Editing an antibody Fv against an archaeal DtxR family repressor

The target was a DtxR family iron (metal) dependent repressor from Archaea.

Target sequence: MKTSEDREKYLESIDHFIREHGYARPLEIAEFLRVTPASVSQMLTKLSNDGLINYQKYRGMTISEKGMKVLENLNKKESSIYDLLKMVGCDEATAKEKACFFEHFIDDDLAEKFRNFTAKLKESKIDLPA

Starting Fv, with heavy chain (HC) and light chain (LC) each numbered sequentially: VH: EVQLVESGGGLIQPGGSLRLSCVVSGFTISDYWMSWIRQAPGKGLEWVSVINIQGVISYADSVKGRFTISRDSSQNTLYLQMNSLRAEDTAVYYCARPDGEESAWGQGTLVTVSS VL: DIQMTQSPSPLSASVGDRVTITCQASQDIDIELNWYQQKPGKAPKLLIHDASNLQAGVPSRFSGSGSGTDFTFTISSLQPEDIATYYCQQDLAFPFTFGGGTKVEIK

Modelled complex:
């Protein structure tokens, strides 16, 4: 199994557990992301060194202001891709899954272009191709 | 000054029960992870149990179902309830705060399980 | 469970010798490894956490290194007061297993 090197996926996982339980535990993150506990340990250190989280092994973890801005930007990208996918005819489950997958691979400029395009389509009320 | 003082050890017959106590001072027990570690006479260290800040508990397989770790924040005390004791549970039992920068250990209390 | 294998055990050396103890984990533990010193009749004392971070007040002749599965603990110049048993312990995953220990003796 390949270790995830994507800092964004780890931040989303940490955010998920903090919102669901009030805390995030490394072993739960490992199980959720299907990676080894050693890989989680290594990535949490990297995220802490980059200032995206506050982490101490025996004290727990929180997401920093810088980390929250990364998550906010990811949510914007996800929404823009999700809206596009729904408009081209994807069902709800497919649109959510693929938006969540592709958000890590588009930059801010592309996401803005998607948002502008879907907004103009909604205003125009064009029937979309099947 | 940080101190951990274990008590409650002694001689007990197989199948018996004991409760170990560890009174801590110099810190609030619920702000830290707390552990029990044991050492059989002439043998190495064996991790027994932990309780973390959120109250999540884990046990070594050798004691699971027989031992219960708990804490009382009002008395600043860690406990180990030991039931169904066996000869192989004979050891010095240490109370510990397993924190890298702030690691602290007590001096241990001897539990002897013998007929 | 993650198994921790220490070597050598026991170890005899002279005052002033460089002493090296190794610890091998059965799986990758990143840097989540601690080194303890235990003198006869005393509780263990943490010397090194996270493979290489020396505790406050620990003499600089003690050091640790390694990551992954292979770790090394070194006393650069053995002193008479360093006679003790040394243990490694992983704290990545429960149970937080210890190595079997290395008793260091003076020749």
């Amino acid at each position: 199994m390949k270790t995830s090197e994507d800092r964004e996926k780890y931040l989303e996982s940490i955010d998920h557990f903090i919102r669901e339980h009030g805390y995030a535990r490394p072993l739960e993150i490992a199980e959720f992301l299907r990676v080894t506990p050693a890989s989680v340990s290594q990535m949490l250190t990297k995220l802490s060194n980059d200032g995206l989280i506050n982490y101490q092994k025996y004290r727990g973890m929180t997401i920093s202001e810088k980390g929250m801005k990364v998550l906010e930007n990811l949510n914007k990208k996800e929404s823009s891709i999700y809206d596009l996918l729904k408009m081209v005819g994807c069902d709800e489950a497919t649109a959510k899954e693929k938006a969540c997958f592709f958000e890590h691979f588009i930059d801010d400029d592309l996401a803005e272009k998607f948002r502008n395009f879907t907004a103009k389509l909604k205003e125009s009320k064009i029937d979309l191709p099947a | 000054e940080v101190q951990l003082v274990e008590s409650g050890g002694g001689l007990i017959q197989p199948g018996g029960s004991l409760r170990l106590s560890c009174v801590v001072s110099g810190f609030t027990i619920s702000d830290y992870w707390m552990s029990w570690i044991r050492q059989a006479p002439g043998k190495g260290l064996e991790w027994v149990s932990v309780i973390n800040i959120q109250g999540v508990i884990s046990y070594a397989d050798s004691v699971k179902g027989r031992f219960t770790i708990s804490r009382d924040s009002s008395q600043n005390t860690l406990y180990l309830q030991m039931n169904s004791l066996r000869a192989e549970d004979t050891a010095v039992y240490y109370c510990a705060r397993p924190d890298g920068e702030e690691s602290a250990w007590g001096q241990g209390t001897l539990v002897t399980v013998s007929s | 469970d993650i198994q921790m294998t220490q070597s050598p055990s026991p170890l005899s050396a002279s005052v002033g010798d460089r002493v090296t103890i190794t610890c091998q984990a059965s799986q990758d533990i990143d840097i989540e490894l601690n080194w303890y010193q235990q003198k006869p009749g005393k509780a263990p004392k943490l010397l090194i956490h996270d493979a290489s971070n020396l505790q406050a007040g620990v003499p600089s002749r003690f050091s640790g290194s390694g990551s992954g599965t292979d770790f090394t603990f070194t006393i650069s110049s053995l002193q008479p007061e360093d006679i003790a048993t040394y243990y490694c312990q992983q704290d990545l995953a429960f149970p937080f297993t210890f190595g079997g220990g290395t008793k260091v003796e003076i020749k």

Nothing was measured at the bench; all structures and effects on binding were predicted by a model.

Step 1 was LC E32→D, and predicted affinity was lower. In the parent, here the starting Fv, LC E32 hydrogen-bonded to target S41, lay against target K57 and formed a salt bridge with it. Aspartate keeps the charge but is one methylene shorter. It may have reached these partners less easily in this parent, but the variant could not be placed reliably, so the cause stayed uncertain. The edit was dropped.

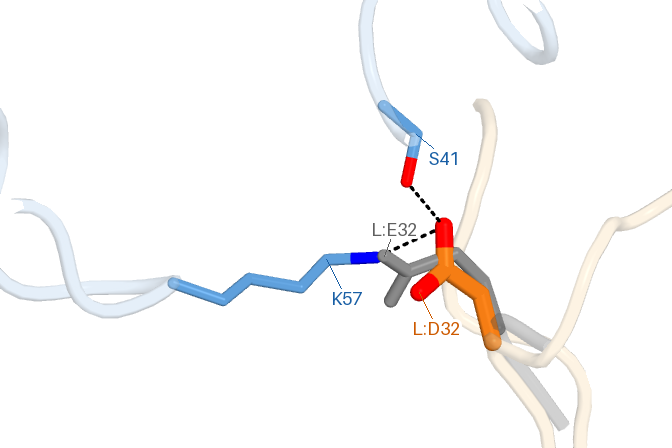
LC E32→D beside target S41 and K57, with the old side chain gray, the new one orange and target residues blue. Only one of the repeated predictions is pictured each time, with dashes for its possible hydrogen bonds; some don't hold up in repeat predictions, and the text doesn't count them.

Step 2, HC P98→V + LC L92→V, was predicted to impair binding. HC P98 in CDR-H3 had rested on target Y58, and LC L92 in CDR-L3 on the helical target residues P37 and A38. Both sites stayed nonpolar, though one lost its rigid ring and the other some reach. No dependable pose emerged, neither edit could be singled out, and the parent was kept.

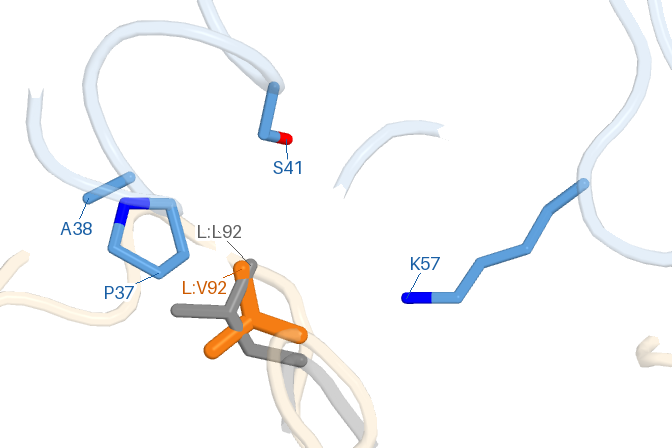
LC L92→V with target P37, A38, S41 and K57.

Step 3 introduced HC G100→L + LC F96→W, and the modelled interaction got stronger. HC G100 had only grazed target Y58, whereas leucine packed against it. LC W96 kept the phenylalanine's contact with Y58 while offering a larger ring. Fuller nonpolar enclosure of this tyrosine probably outweighed the packing lost elsewhere, between HC Y32 and I53 and target R59, and between HC P98 and Y58. The two edits shared the credit and both entered the parent.

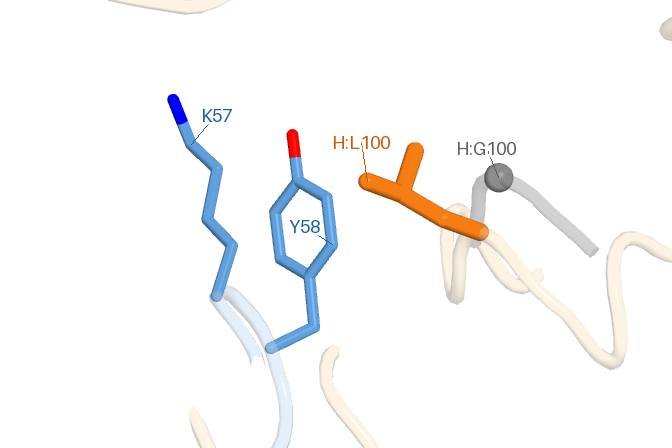
HC G100→L with target K57 and Y58.

In step 4, HC P98→R + LC F94→L, predicted affinity was much lower. The original residues made only glancing contacts, HC P98 with target Y58 and LC F94 with target L27. A long, positive arginine may have been unwelcome near target K57 and R59, but no trustworthy pose was available to show this or to separate the edits. Both were discarded.

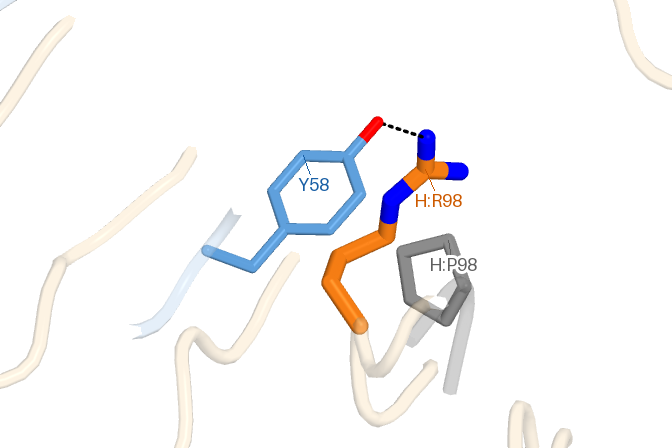
HC P98→R with target Y58.

Step 5, LC L92→Y, was predicted to be severely damaging. The leucine had covered target P37 and A38, whose small side chains bring the binder close to the helix. A broad aromatic ring was plausibly too bulky there, although the model found no convincing pose. Leucine stayed.

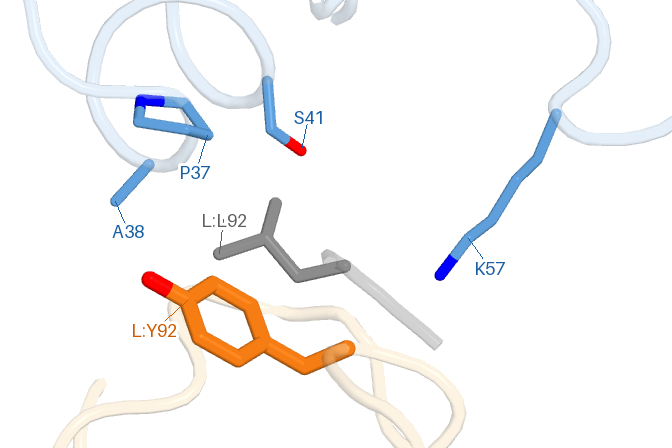
LC L92→Y with target P37, A38, S41 and K57.

With HC N52→L in step 6, predicted binding was sharply reduced. The CDR-H2 asparagine had scarcely met target R25, and leucine packed on it. HC Y32 and I53 also regained target R59, and HC V56 reached target Y23. However, HC E102 lost its salt bridge to R59, and LC D30 lost its hydrogen bond and packing with target S41. The added packing apparently came with a shift that cost more than it brought, and the edit was left out.

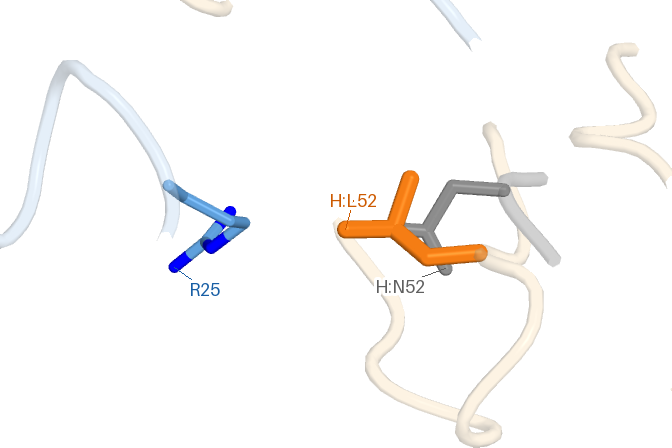
HC N52→L with target R25.

Step 7 combined HC L100→D + LC E32→Y + LC W96→Y, and the modelled interaction became much weaker. HC D100 traded packing on target Y58 for a salt bridge to target K57. LC Y32 kept the hydrogen bond to target S41 but could not form the glutamate's bridge to K57, and LC Y96 met Y58 with a smaller ring.

Elsewhere, LC D50 gained a bridge to K57 and HC P98 returned to Y58, while LC D30 let go of target Q42 and LC D91 lost its backbone hydrogen bond to K57. One reading was that new charge pairs could not make up for thinner nonpolar cover on Y58, though no edit was isolated. The parent stood.

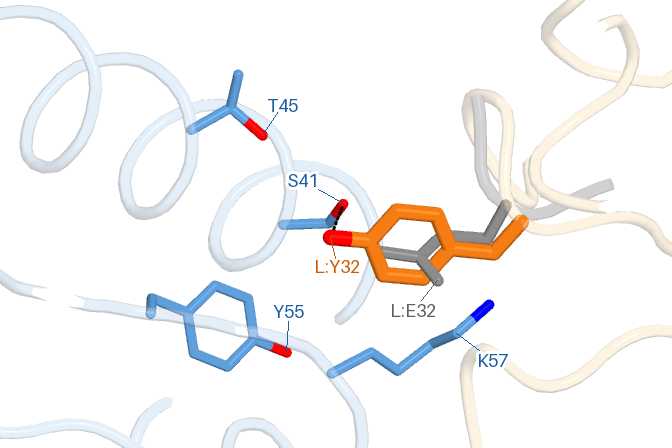
LC E32→Y with target S41, T45, Y55 and K57.

Step 8, HC L100→Y + LC D30→M + LC D91→Y, was predicted to impair binding heavily. In the parent, HC L100 packed on target Y58, and LC D30 lay along target A38, S41 and Q42, hydrogen-bonding to S41 and the Q42 backbone. LC D91 sat against target K57 and Y58, with a salt bridge to the first and hydrogen bonds to both. Replacing such a well-connected acid with a bulky neutral ring was a likely cost, but the variant had no reliable pose to check. None of the edits was retained.

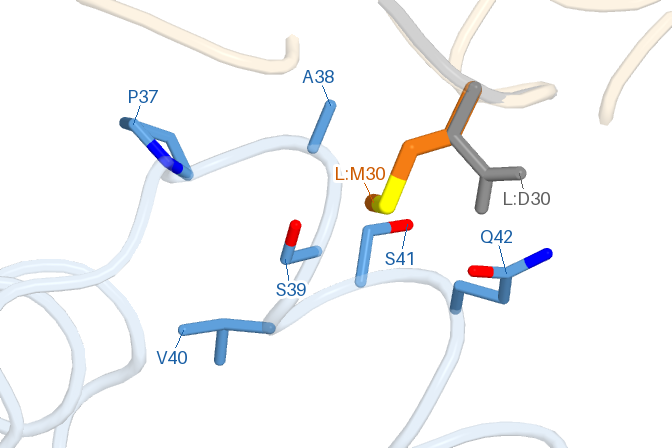
LC D30→M laid onto the parent's pose, with target P37, A38, S39, V40, S41 and Q42.

For step 9, LC D30→Y + LC E32→Q + LC D91→Y, predicted affinity was far lower. These edits removed three negative charges, including both LC salt bridges to target K57. Glutamine can still hydrogen-bond but cannot pair charges with lysine. The model again could not settle on a pose. The shared LC D91→Y made that edit a suspect in steps 8 and 9, without proof, and the parent was unchanged.

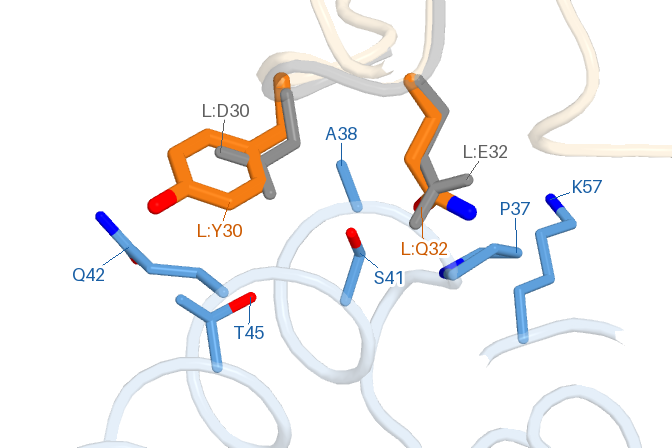
LC D30→Y and LC E32→Q laid onto the parent's pose, with target P37, A38, S41, Q42, T45 and K57.

Step 10 was LC D30→F, which was predicted to be advantageous. The CDR-L1 residue gave up its hydrogen bonds to target S41 and the Q42 backbone, and the new ring packed on both residues. This uncharged patch of helix seemed to suit a flat nonpolar face better than a carboxylate, which is costly to strip of water. Losing LC D30 was therefore unlikely, by itself, to explain steps 8 and 9. The phenylalanine was carried forward.

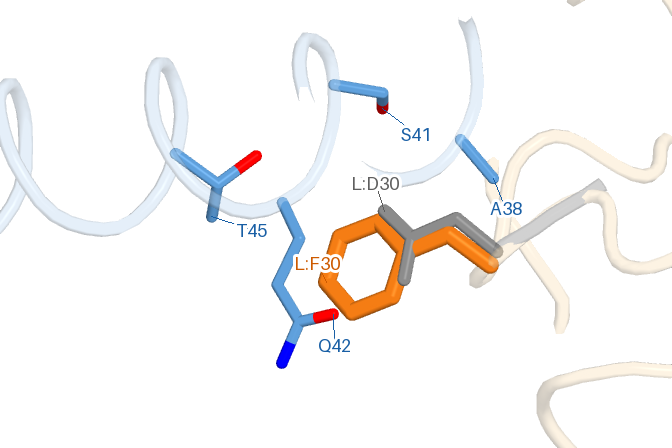
LC D30→F with target A38, S41, Q42 and T45.

After HC I53→L in step 11, predicted binding was essentially unchanged. The isoleucine had brushed target Y58, while leucine leaned on target R59. The two isomers are alike in size and hydrophobicity, and the new contact brought no clear benefit. The parent kept isoleucine.

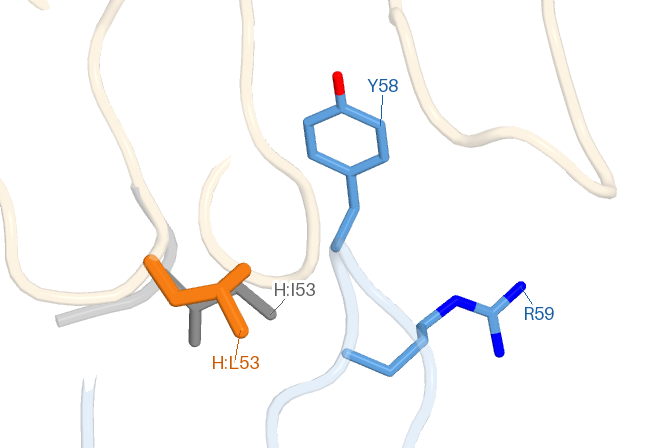
HC I53→L with target Y58 and R59.

Step 12 joined HC P98→V + LC E32→D + LC L92→V, and predicted binding was improved. HC V98 packed on target Y58, which the proline had hardly touched. LC D32 no longer packed on target S41 but kept the hydrogen bond to it and the salt bridge to target K57. LC V92 still covered target P37 and A38. Around them, LC A93 reached P37, HC V56 reached target R25 and LC D50 bridged to K57, while LC D91 lost its backbone hydrogen bond to K57.

The shorter LC side chains may have let their neighbours settle closer. These same edits had lowered predicted affinity in steps 1 and 2, so their value evidently depended on being combined, on the parent's new HC L100, LC F30 and LC W96, or on both. All three were adopted.

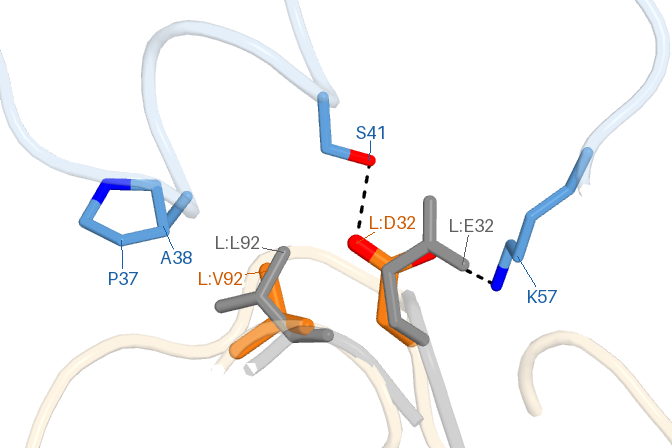
LC L92→V and LC E32→D with target P37, A38, S41 and K57.

Step 13, HC E101→D, was predicted to be tolerated, with no real change in binding. The glutamate had no lasting target contact, and aspartate only skimmed target Q56. This CDR-H3 position appeared to contribute little with either acid, so the edit was not taken up.

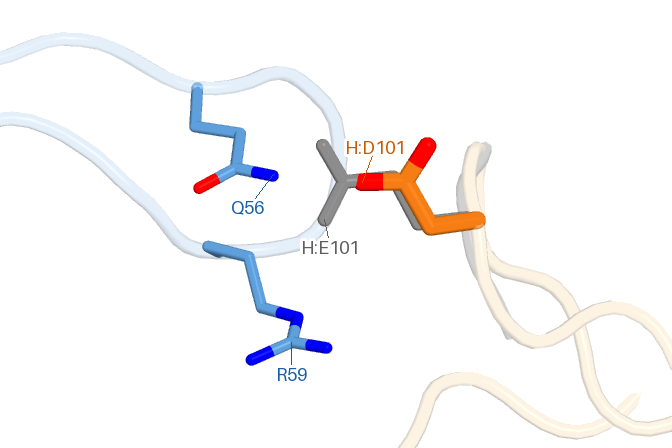
HC E101→D with target Q56 and R59.

In step 14, LC D32→E + LC A93→R, the modelled interaction got weaker. LC E32 kept the bonds to target S41 and K57 and added packing on both, while LC R93 touched target P37 as alanine had. LC D91 recovered its backbone hydrogen bond to K57 but stopped packing on it, and the bridge from LC D50 to K57 disappeared. That lost bridge, or a positive charge brought toward a basic surface, may have been responsible. The edits could not be separated and were set aside.

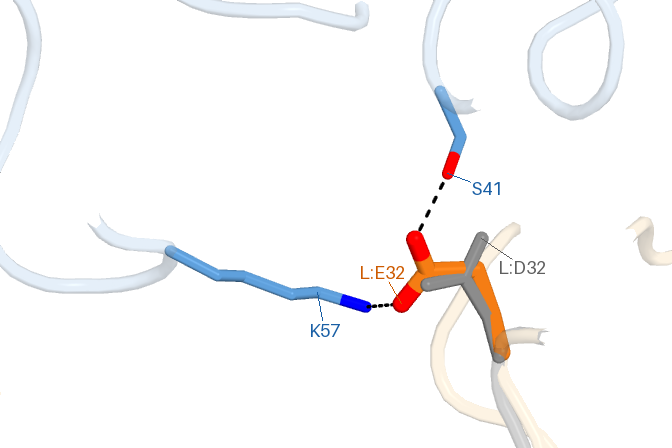
LC D32→E with target S41 and K57.

The best design came from step 12 and carried HC P98→V + HC G100→L + LC D30→F + LC E32→D + LC L92→V + LC F96→W. Its predicted binding was far better than the starting Fv's, and its interface was modelled with confidence.

Final sequence: VH: EVQLVESGGGLIQPGGSLRLSCVVSGFTISDYWMSWIRQAPGKGLEWVSVINIQGVISYADSVKGRFTISRDSSQNTLYLQMNSLRAEDTAVYYCARVDLEESAWGQGTLVTVSS VL: DIQMTQSPSPLSASVGDRVTITCQASQDIFIDLNWYQQKPGKAPKLLIHDASNLQAGVPSRFSGSGSGTDFTFTISSLQPEDIATYYCQQDVAFPWTFGGGTKVEIK

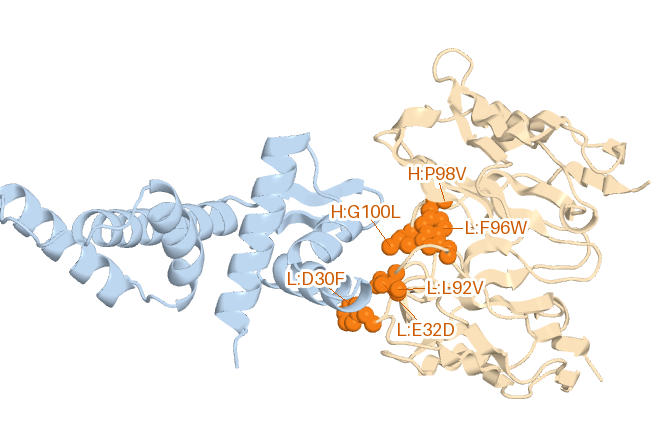
The whole final complex, with the target pale blue, the binder pale orange and side chains that differ from the start as orange spheres.

Overall, the predictions favored nonpolar cover around target Y58, flanked by acids for its basic neighbours. HC W33, V98 and L100 and LC W96 surrounded the tyrosine, with hydrogen bonds from HC W33 to its backbone and from LC D91. Target K57 paired with LC D32, D50 and D91, and target R59 with HC D99 and E102. On the target helix, the model preferred an aromatic LC F30 across A38, S41, Q42 and T45, a compact aliphatic LC V92 over P37 and A38, and a hydrogen bond from LC D32 to S41. HC Q54 and V56 added packing on target Y23 and R25.

The predictions disfavored tyrosine at LC 92 and leucine at HC 52. Less certainly, since these edits came in groups, they argued against removing the LC acids around K57, putting polar residues at HC 100, or adding arginine at HC 98 or LC 93. Conservative edits that lowered predicted affinity in one parent were worth revisiting once their surroundings had changed.